Researcher: The target is Prp, a ribosomal-processing cysteine protease from Cohnella. The chosen site is a mostly greasy helical surface, with many alanines and glycines between larger nonpolar residues and a few charged or polar groups around them. A binder has to cover the grease, fit side chains against the small residues and satisfy the polar groups. We have a three-helix minibinder to start from.
The target sequence: MVTITIYRGRDDRIKRFSVTGHAMYDDPGKDIVCAGVSAITVGAVNAIEKLTGLVPEADMKSGWLSATAPQSEEAYRNDQVQLLLEGMIVGLESIVEQYRKHVKIKHALAKEGG
The starting binder: SRFRRLAVEIFESFLETNDGEPKLEEAERLVRNALRAWFRAALERVRRRGGGSDDDIRLLREAYRILEEEFREVVEAALEEARRRRS

Modelled complex:
Amino acid sequence: MVTITIYRGRDDRIKRFSVTGHAMYDDPGKDIVCAGVSAITVGAVNAIEKLTGLVPEADMKSGWLSATAPQSEEAYRNDQVQLLLEGMIVGLESIVEQYRKHVKIKHALAKEGG
Amino acid sequence: SRFRRLAVEIFESFLETNDGEPKLEEAERLVRNALRAWFRAALERVRRRGGGSDDDIRLLREAYRILEEEFREVVEAALEEARRRRS
């Protein structure tokens, strides 16, 4: 089961997301879901960087991927990041609808400051 | 970025099996449907903000183009790597 977790702050803005499950990293690559999810999440990170100039911080471990939404002092760039990330979630939802037995999206409150 | 390399590795694994081509075709269809859903939803959000600015619409069109190009490049890189390893 591939699990995508979207972490939002109390302001409802996306702070980060994670992808967990073995299909992302150690799967022999026969999992259609893993391929689709990786393409959409990689595309989102790349589009954010190319279009806003802000680089998402990323962390990769065995079977685990996390990316943090970048922030700017310029509010309009932060809005662009949110627009692209909200699109990413809808793209991922279309994958979930086709492969409900293999992938899910859940939402959680972000821990600010830890 | 390391994200791109991860995607290439996953797609490359499809191509290393005897029946990788049908699974690649299905993955391509899945991704393209997801990109269309992305674009439509993002465009709707821009319109809800009072008709949308031309800058936001331009951002979304460029994002869609980047996503499609990135996906094509991931698939092409995976194909090239698989061919290199077989020869």

Modeller: Bear in mind that the structures and the effects on binding all come from a prediction model; they are plausible estimates, and nothing here has been measured.

Researcher: Start with binder W38 on helix 2, which packs on target L84, G87 and M88. What does the substitution W38A do?

Modeller: Computed binding goes down sharply, so the starting design remains the current lead. A38 loses all three of those contacts and touches only target V90. Nearby, binder A34 and L35 also lose target I40. A likely reason is size: alanine is too small to cover the nonpolar surface that tryptophan covers.

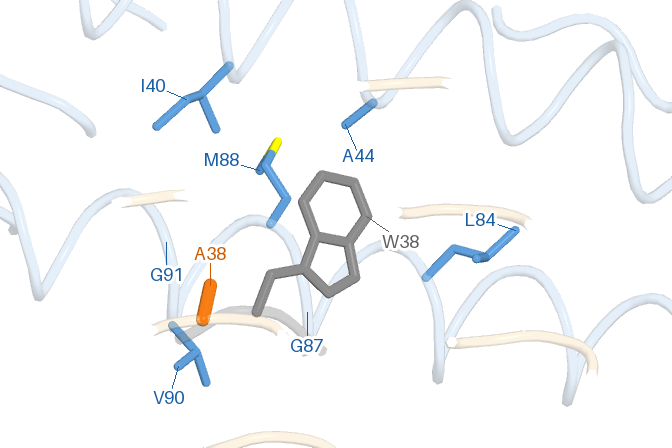
Close-up of W38A, with the old side chain in gray, the new one in orange and target residues I40, A44, L84, G87, M88, V90 and G91 in blue. Dashes in these pictures mark polar contacts in a single prediction; some don't hold up in repeat predictions, and the text doesn't count them.

Researcher: Next is binder E62 on helix 3, which sits against target L51. How does E62K fare?

Modeller: It is predicted to weaken binding, and the current lead stands. K62 still packs on L51, so that contact doesn't explain the drop. The substitution does reverse the charge, which may be what hurts. Binder K23, over on helix 2, also loses its contact with target I32.

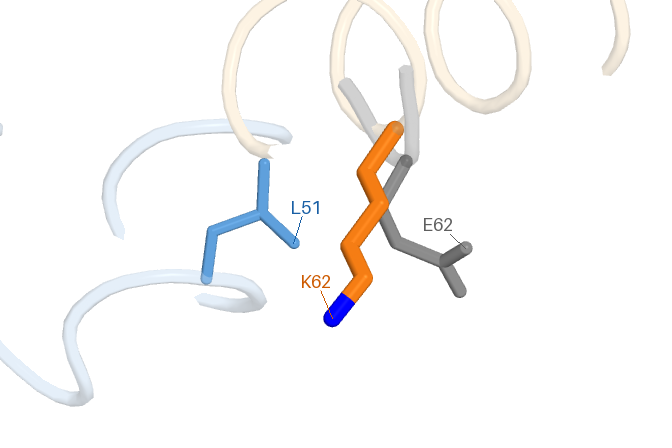
Close-up of E62K beside target residue L51.

Researcher: One position along, binder A63 only grazes target L51 and L84. Does A63F, a large aromatic, make better use of the spot?

Modeller: No, the substitution is predicted to be badly damaging, and the lead is unchanged. On paper F63 gains a lot, packing on target A44, A47, L51 and L84. More contact doesn't mean better binding here. Perhaps the ring is simply too bulky for a place where alanine already sits close to the target.

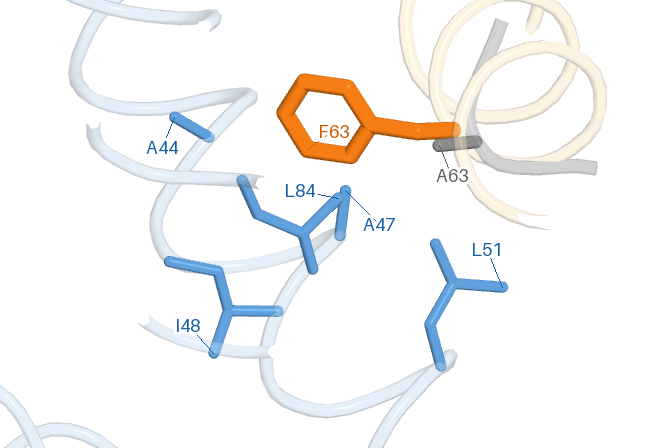
Close-up of A63F with target residues A44, A47, I48, L51 and L84.

Researcher: Back to binder E62, this time with an uncharged, nonpolar side chain: E62M against target L51?

Modeller: Predicted affinity decreases, and the design is not carried forward. M62 keeps the L51 contact, just as K62 does. What the two substitutions share is the loss of glutamate's negative charge, so that charge may be worth having, although the listed contacts show no partner for it.

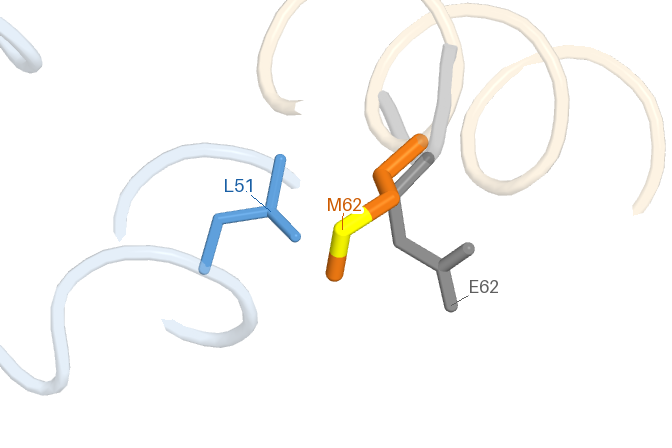
Close-up of E62M beside target residue L51.

Researcher: And binder W38 again, with a side chain that is longer than alanine but polar: W38Q?

Modeller: This is another large predicted loss, and the lead holds. Q38 still reaches target G87 and M88 but gives up L84. Reach alone therefore doesn't rescue the position. A polar amide is probably a poor match for a surface this nonpolar. Elsewhere, binder E70 picks up target N46 while K23 loses I32.

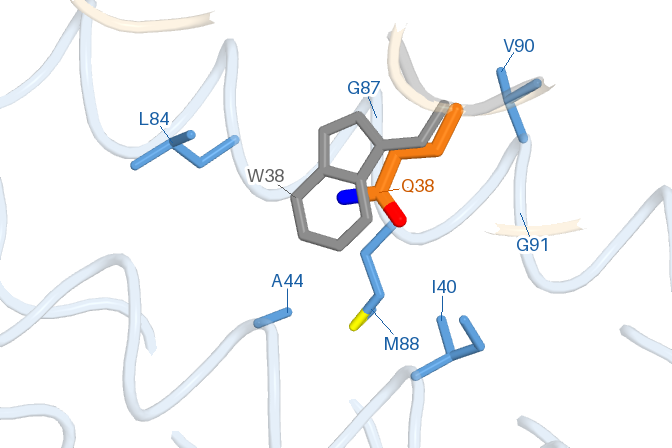
Close-up of W38Q with target residues I40, A44, L84, G87, M88, V90 and G91.

Researcher: Now four substitutions together: R4Q, I10V, A42G and R49F. Binder I10 packs on target M24, C34 and A35. R4 brushes V42, A42 brushes L83, and R49 touches nothing steadily.

Modeller: Computed binding stays about the same, so the current lead is kept. V10 holds on to target M24, trades C34 and A35 for S38, and remains nonpolar. Q4 adds only a light touch on N46, G42 loses its faint contact, and F49 finds none. The design can't say whether the four are each neutral or cancel one another.

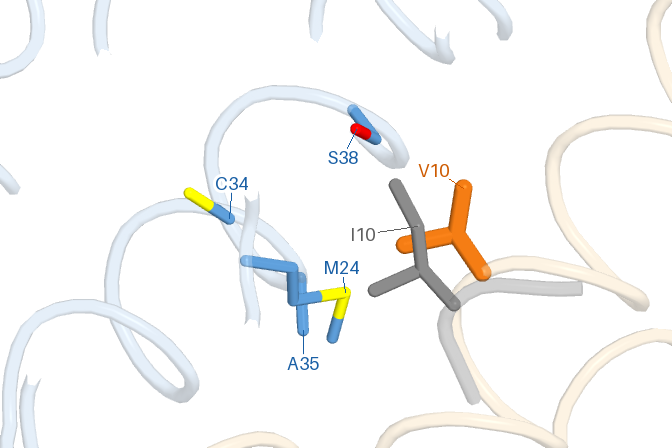
Close-up of I10V, one of four substitutions in this design, with target residues M24, C34, A35 and S38.

Researcher: Binder F14 on helix 1 packs on target D31, I32 and A35. What about trimming it with F14V?

Modeller: Predicted affinity increases, and this design becomes the current lead. The contacts don't explain it: V14 keeps D31 but loses I32 and A35. One possibility is that the smaller side chain fits more comfortably beside the target, but that is a guess.

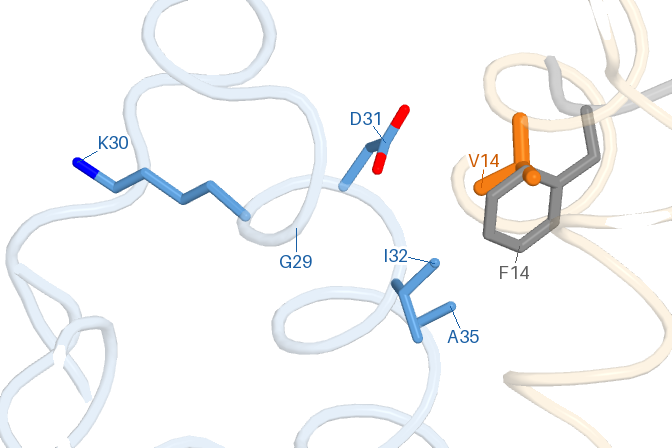
Close-up of F14V with target residues G29, K30, D31, I32 and A35.

Researcher: On helix 2, binder A27 lightly touches target I32 and A35. Is A27S, a small step towards polarity, acceptable?

Modeller: It is predicted to weaken binding, so the lead with V14 stays. S27 makes the same light contacts, and the change may come from placing a hydroxyl against nonpolar neighbours. Binder R45 also loses its packing on target E86, some distance along the helix.

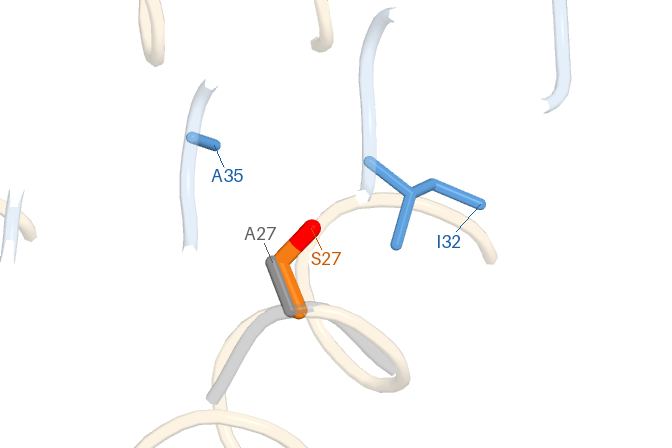
Close-up of A27S with target residues I32 and A35.

Researcher: Binder F71, near the end of helix 3, packs on target A39. Does F71Y, which keeps the ring and adds a hydroxyl, do any better?

Modeller: Computed binding goes down, and the lead is retained. Y71 still packs on A39, so the added polarity beside an alanine is the likeliest culprit. The hydrogen bond between binder E26 and target Y99 also disappears, which may contribute.

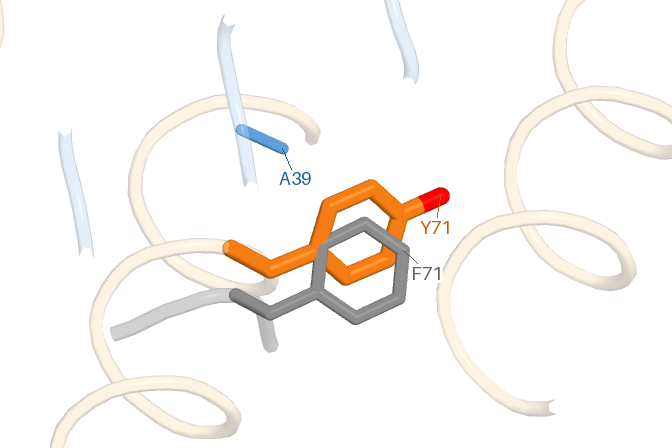
Close-up of F71Y beside target residue A39.

Researcher: Binder F11 on helix 1 packs on target A35 and A39. Valine is at position 14 now; does F11V work too?

Modeller: Here valine is predicted to be damaging, and the current lead is untouched. V11 loses A39 and keeps only a light touch on A35. The smaller side chain probably leaves nonpolar surface uncovered. The same exchange of phenylalanine for valine can go either way, depending on the position.

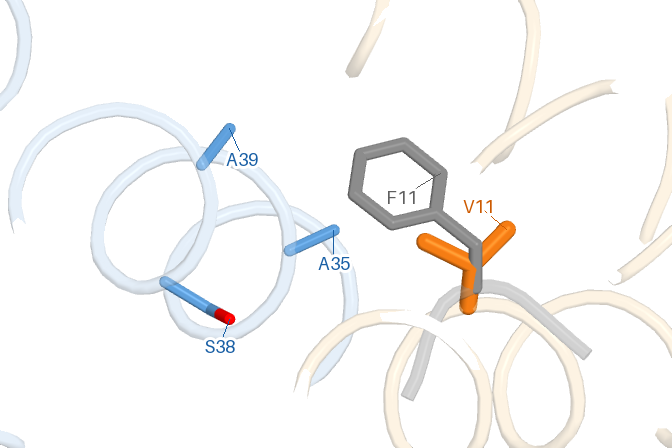
Close-up of F11V with target residues A35, S38 and A39.

Researcher: Binder L6, also on helix 1, packs only on target M60. What does L6Y bring?

Modeller: It is predicted to strengthen binding, and it becomes the current lead. Y6 keeps M60, adds packing on target S38, V42 and L65, and forms a hydrogen bond with H22. A larger aromatic with a polar end seems to suit a patch that is greasy but has a polar partner in reach. Around it, binder R2 gains a salt bridge with target E49 and a hydrogen bond to the backbone of P56, and binder E26 now packs on Y99.

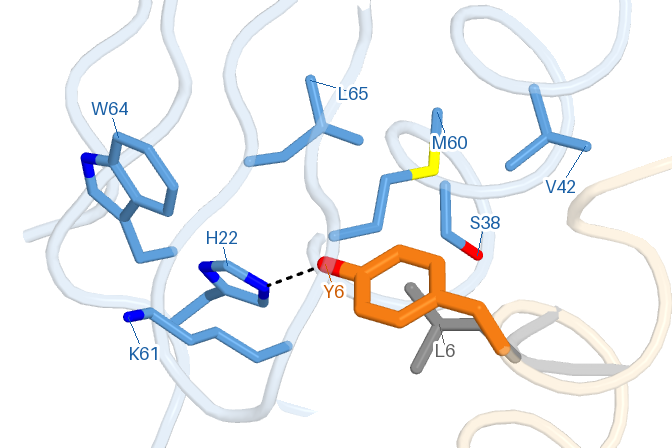
Close-up of L6Y with target residues H22, S38, V42, M60, K61, W64 and L65.

Researcher: Return to binder F71 against target A39, now in the lead with Y6. Is F71L, nonpolar but without the ring, any use?

Modeller: The substitution is predicted to be tolerated, with binding about the same, so the lead does not change. L71 has no steady contact with the target, yet little seems to be lost. That fits the idea that this spot accepts nonpolar side chains more readily than a hydroxyl. Other contacts shift: binder V31 gains target I40, while Y6 loses V42, K23 loses D31 and E26 loses its packing on Y99.

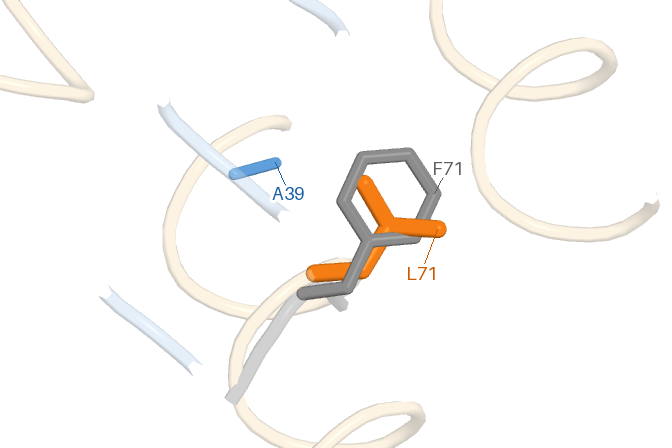
Close-up of F71L beside target residue A39.

Researcher: Binder A37 on helix 2 lightly touches target V90 and S94. Does A37V fill that space usefully?

Modeller: Predicted affinity hardly moves, and the current lead remains. V37 packs properly on target V90 and G91, but Y6 loses its contact with S38. The slightly larger nonpolar side chain evidently fits in the model, without a clear benefit.

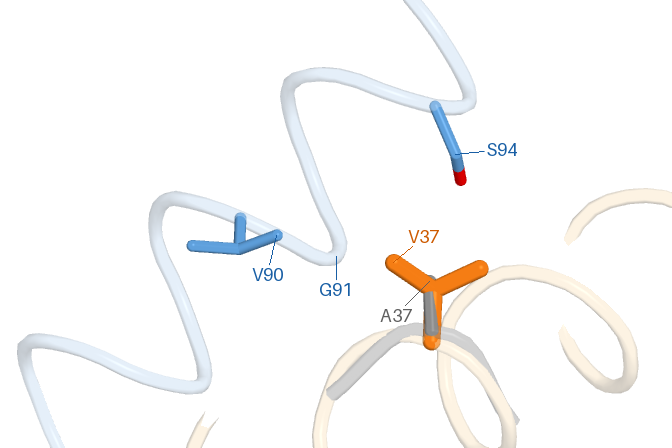
Close-up of A37V with target residues V90, G91 and S94.

Researcher: Another set of four: V31A, W38A, R45E and E70L. In the lead, binder V31 packs on target G36 and A39, and W38 on I40, A44, L84, G87 and M88. R45 forms a salt bridge with E86, and E70 forms one with K50 plus a hydrogen bond with N46.

Modeller: Computed binding drops heavily, and the lead survives. A31 and A38 keep only light contacts, E45 has no steady contact, and L70 swaps its polar partners for packing on target V42. Lost nonpolar cover and two lost salt bridges could both matter. W38A alone is already very costly in the starting design, so it is a strong suspect, but this design doesn't divide the blame.

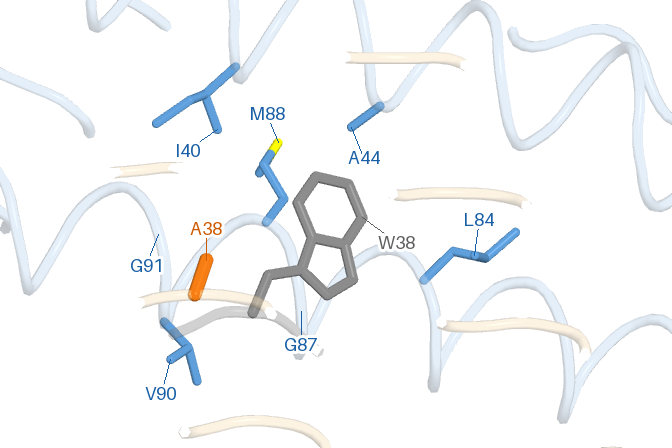
Close-up of W38A, one of four substitutions in this design, with target residues I40, A44, L84, G87, M88, V90 and G91.

Researcher: Then F3L, T17H, D56L and L67Q together. Binder F3 packs on target V42, V45, A58 and M60, T17 brushes D31, D56 packs on L83, and L67 packs on G43.

Modeller: This combination is predicted to be advantageous and becomes the current lead. L3 gives up A58 but keeps its other three contacts. H17 packs on target Y25, Q67 adds A47 to G43, and L56 only grazes L83. R2 loses its salt bridge and hydrogen bond but packs on M60, while Y6 loses S38. The gain belongs to the set; nothing isolates which substitution provides it.

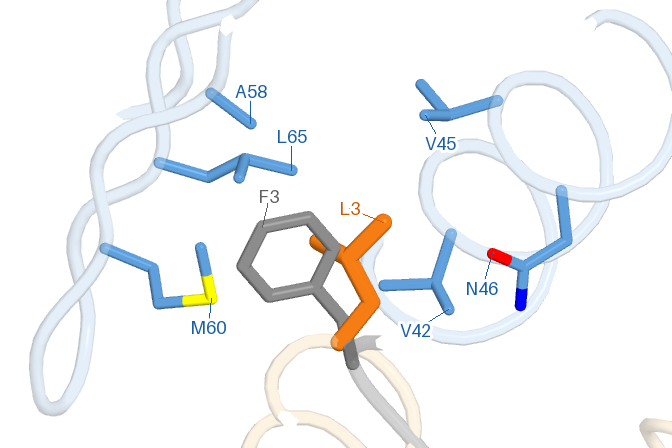
Close-up of F3L, one of four substitutions in this design, with target residues V42, V45, N46, A58, M60 and L65.

Researcher: From that lead, try L3K, E26K, L59F and Q67L. Binder L3 sits on target V42, V45 and M60, and E26 packs on I32 and Y99 with a hydrogen bond to Y99. L59 packs on L51 and Q80, and Q67 on G43 and A47.

Modeller: Predicted affinity decreases by a large margin, so the lead stands. K3 trades V42 for N46, and K26 loses Y99 altogether. F59 actually gains target T52 and L84, and L67 keeps both its contacts. Putting a charged lysine among nonpolar residues at position 3 is a plausible cause, but the four arrive together and can't be separated.

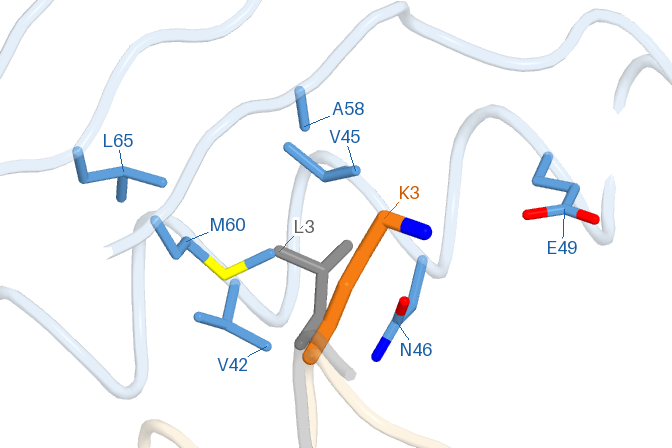
Close-up of L3K, one of four substitutions in this design, with target residues V42, V45, N46, E49, A58, M60 and L65.

Researcher: And R2E, R4F, E26K and V31T? Binder R2 packs on target M60, R4 brushes V42, E26 holds Y99 and I32, and V31 packs on G36 and A39.

Modeller: The set is predicted to weaken binding, and the lead is not replaced. E2 and F4 keep the contacts of the residues they replace. K26 again loses Y99, and T31 exchanges G36 and A39 for I40. Losing the E26 hydrogen bond may contribute, though some nearby packing increases: L3 gains A58, and both A27 and L30 gain I32.

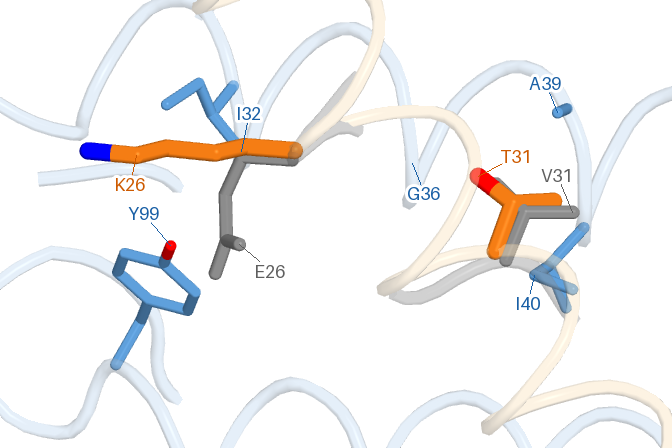
Close-up of V31T and E26K, two of four substitutions in this design, with target residues I32, G36, A39, I40 and Y99.

Researcher: So which design comes out on top overall?

Modeller: The one carrying F14V, L6Y, F3L, T17H, D56L and L67Q. Its predicted binding is far stronger than that of the starting design, and the model is confident of the interface. Whether it binds in reality is unknown.
The final binder: SRLRRYAVEIFESVLEHNDGEPKLEEAERLVRNALRAWFRAALERVRRRGGGSDDLIRLLREAYRIQEEEFREVVEAALEEARRRRS

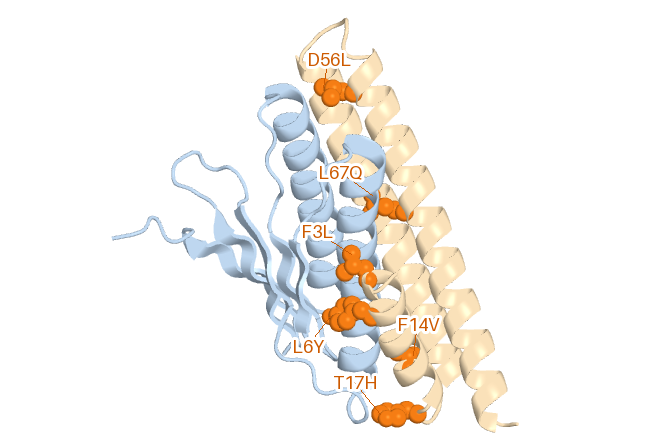
The whole modelled complex, target in pale blue and binder in pale orange, with the side chains that differ from the start shown as orange spheres.

Researcher: What does this target want from a binder, then?

Modeller: The predictions favor a nonpolar core with size chosen position by position. On helix 2, W38 needs to stay large and aromatic, since alanine and glutamine both cost a great deal. On helix 1, F11 is favored over valine, position 14 prefers valine to phenylalanine, and position 6 prefers tyrosine, which combines broad packing with a hydrogen bond to target H22.

Researcher: And where is restraint the better choice?

Modeller: At A63, where phenylalanine adds contacts and still hurts badly, and at A27, where even serine is unfavorable. Position 37 accepts alanine or valine. Position 71 accepts phenylalanine or leucine but not tyrosine.

Researcher: What about charge and the combined substitutions?

Modeller: Keep E62, because lysine and methionine are both predicted to be worse. Keeping E26 near target Y99 looks sensible, as lysine there appears in two weaker designs, though never alone. Leucine at position 3 belongs to a favorable set and lysine to a very poor one, so a nonpolar residue is the safer choice. H17, L56 and Q67 are supported only as part of a group. Above all, avoid judging a substitution by its contact count: F14V loses contacts and gains predicted affinity, while A63F does the reverse.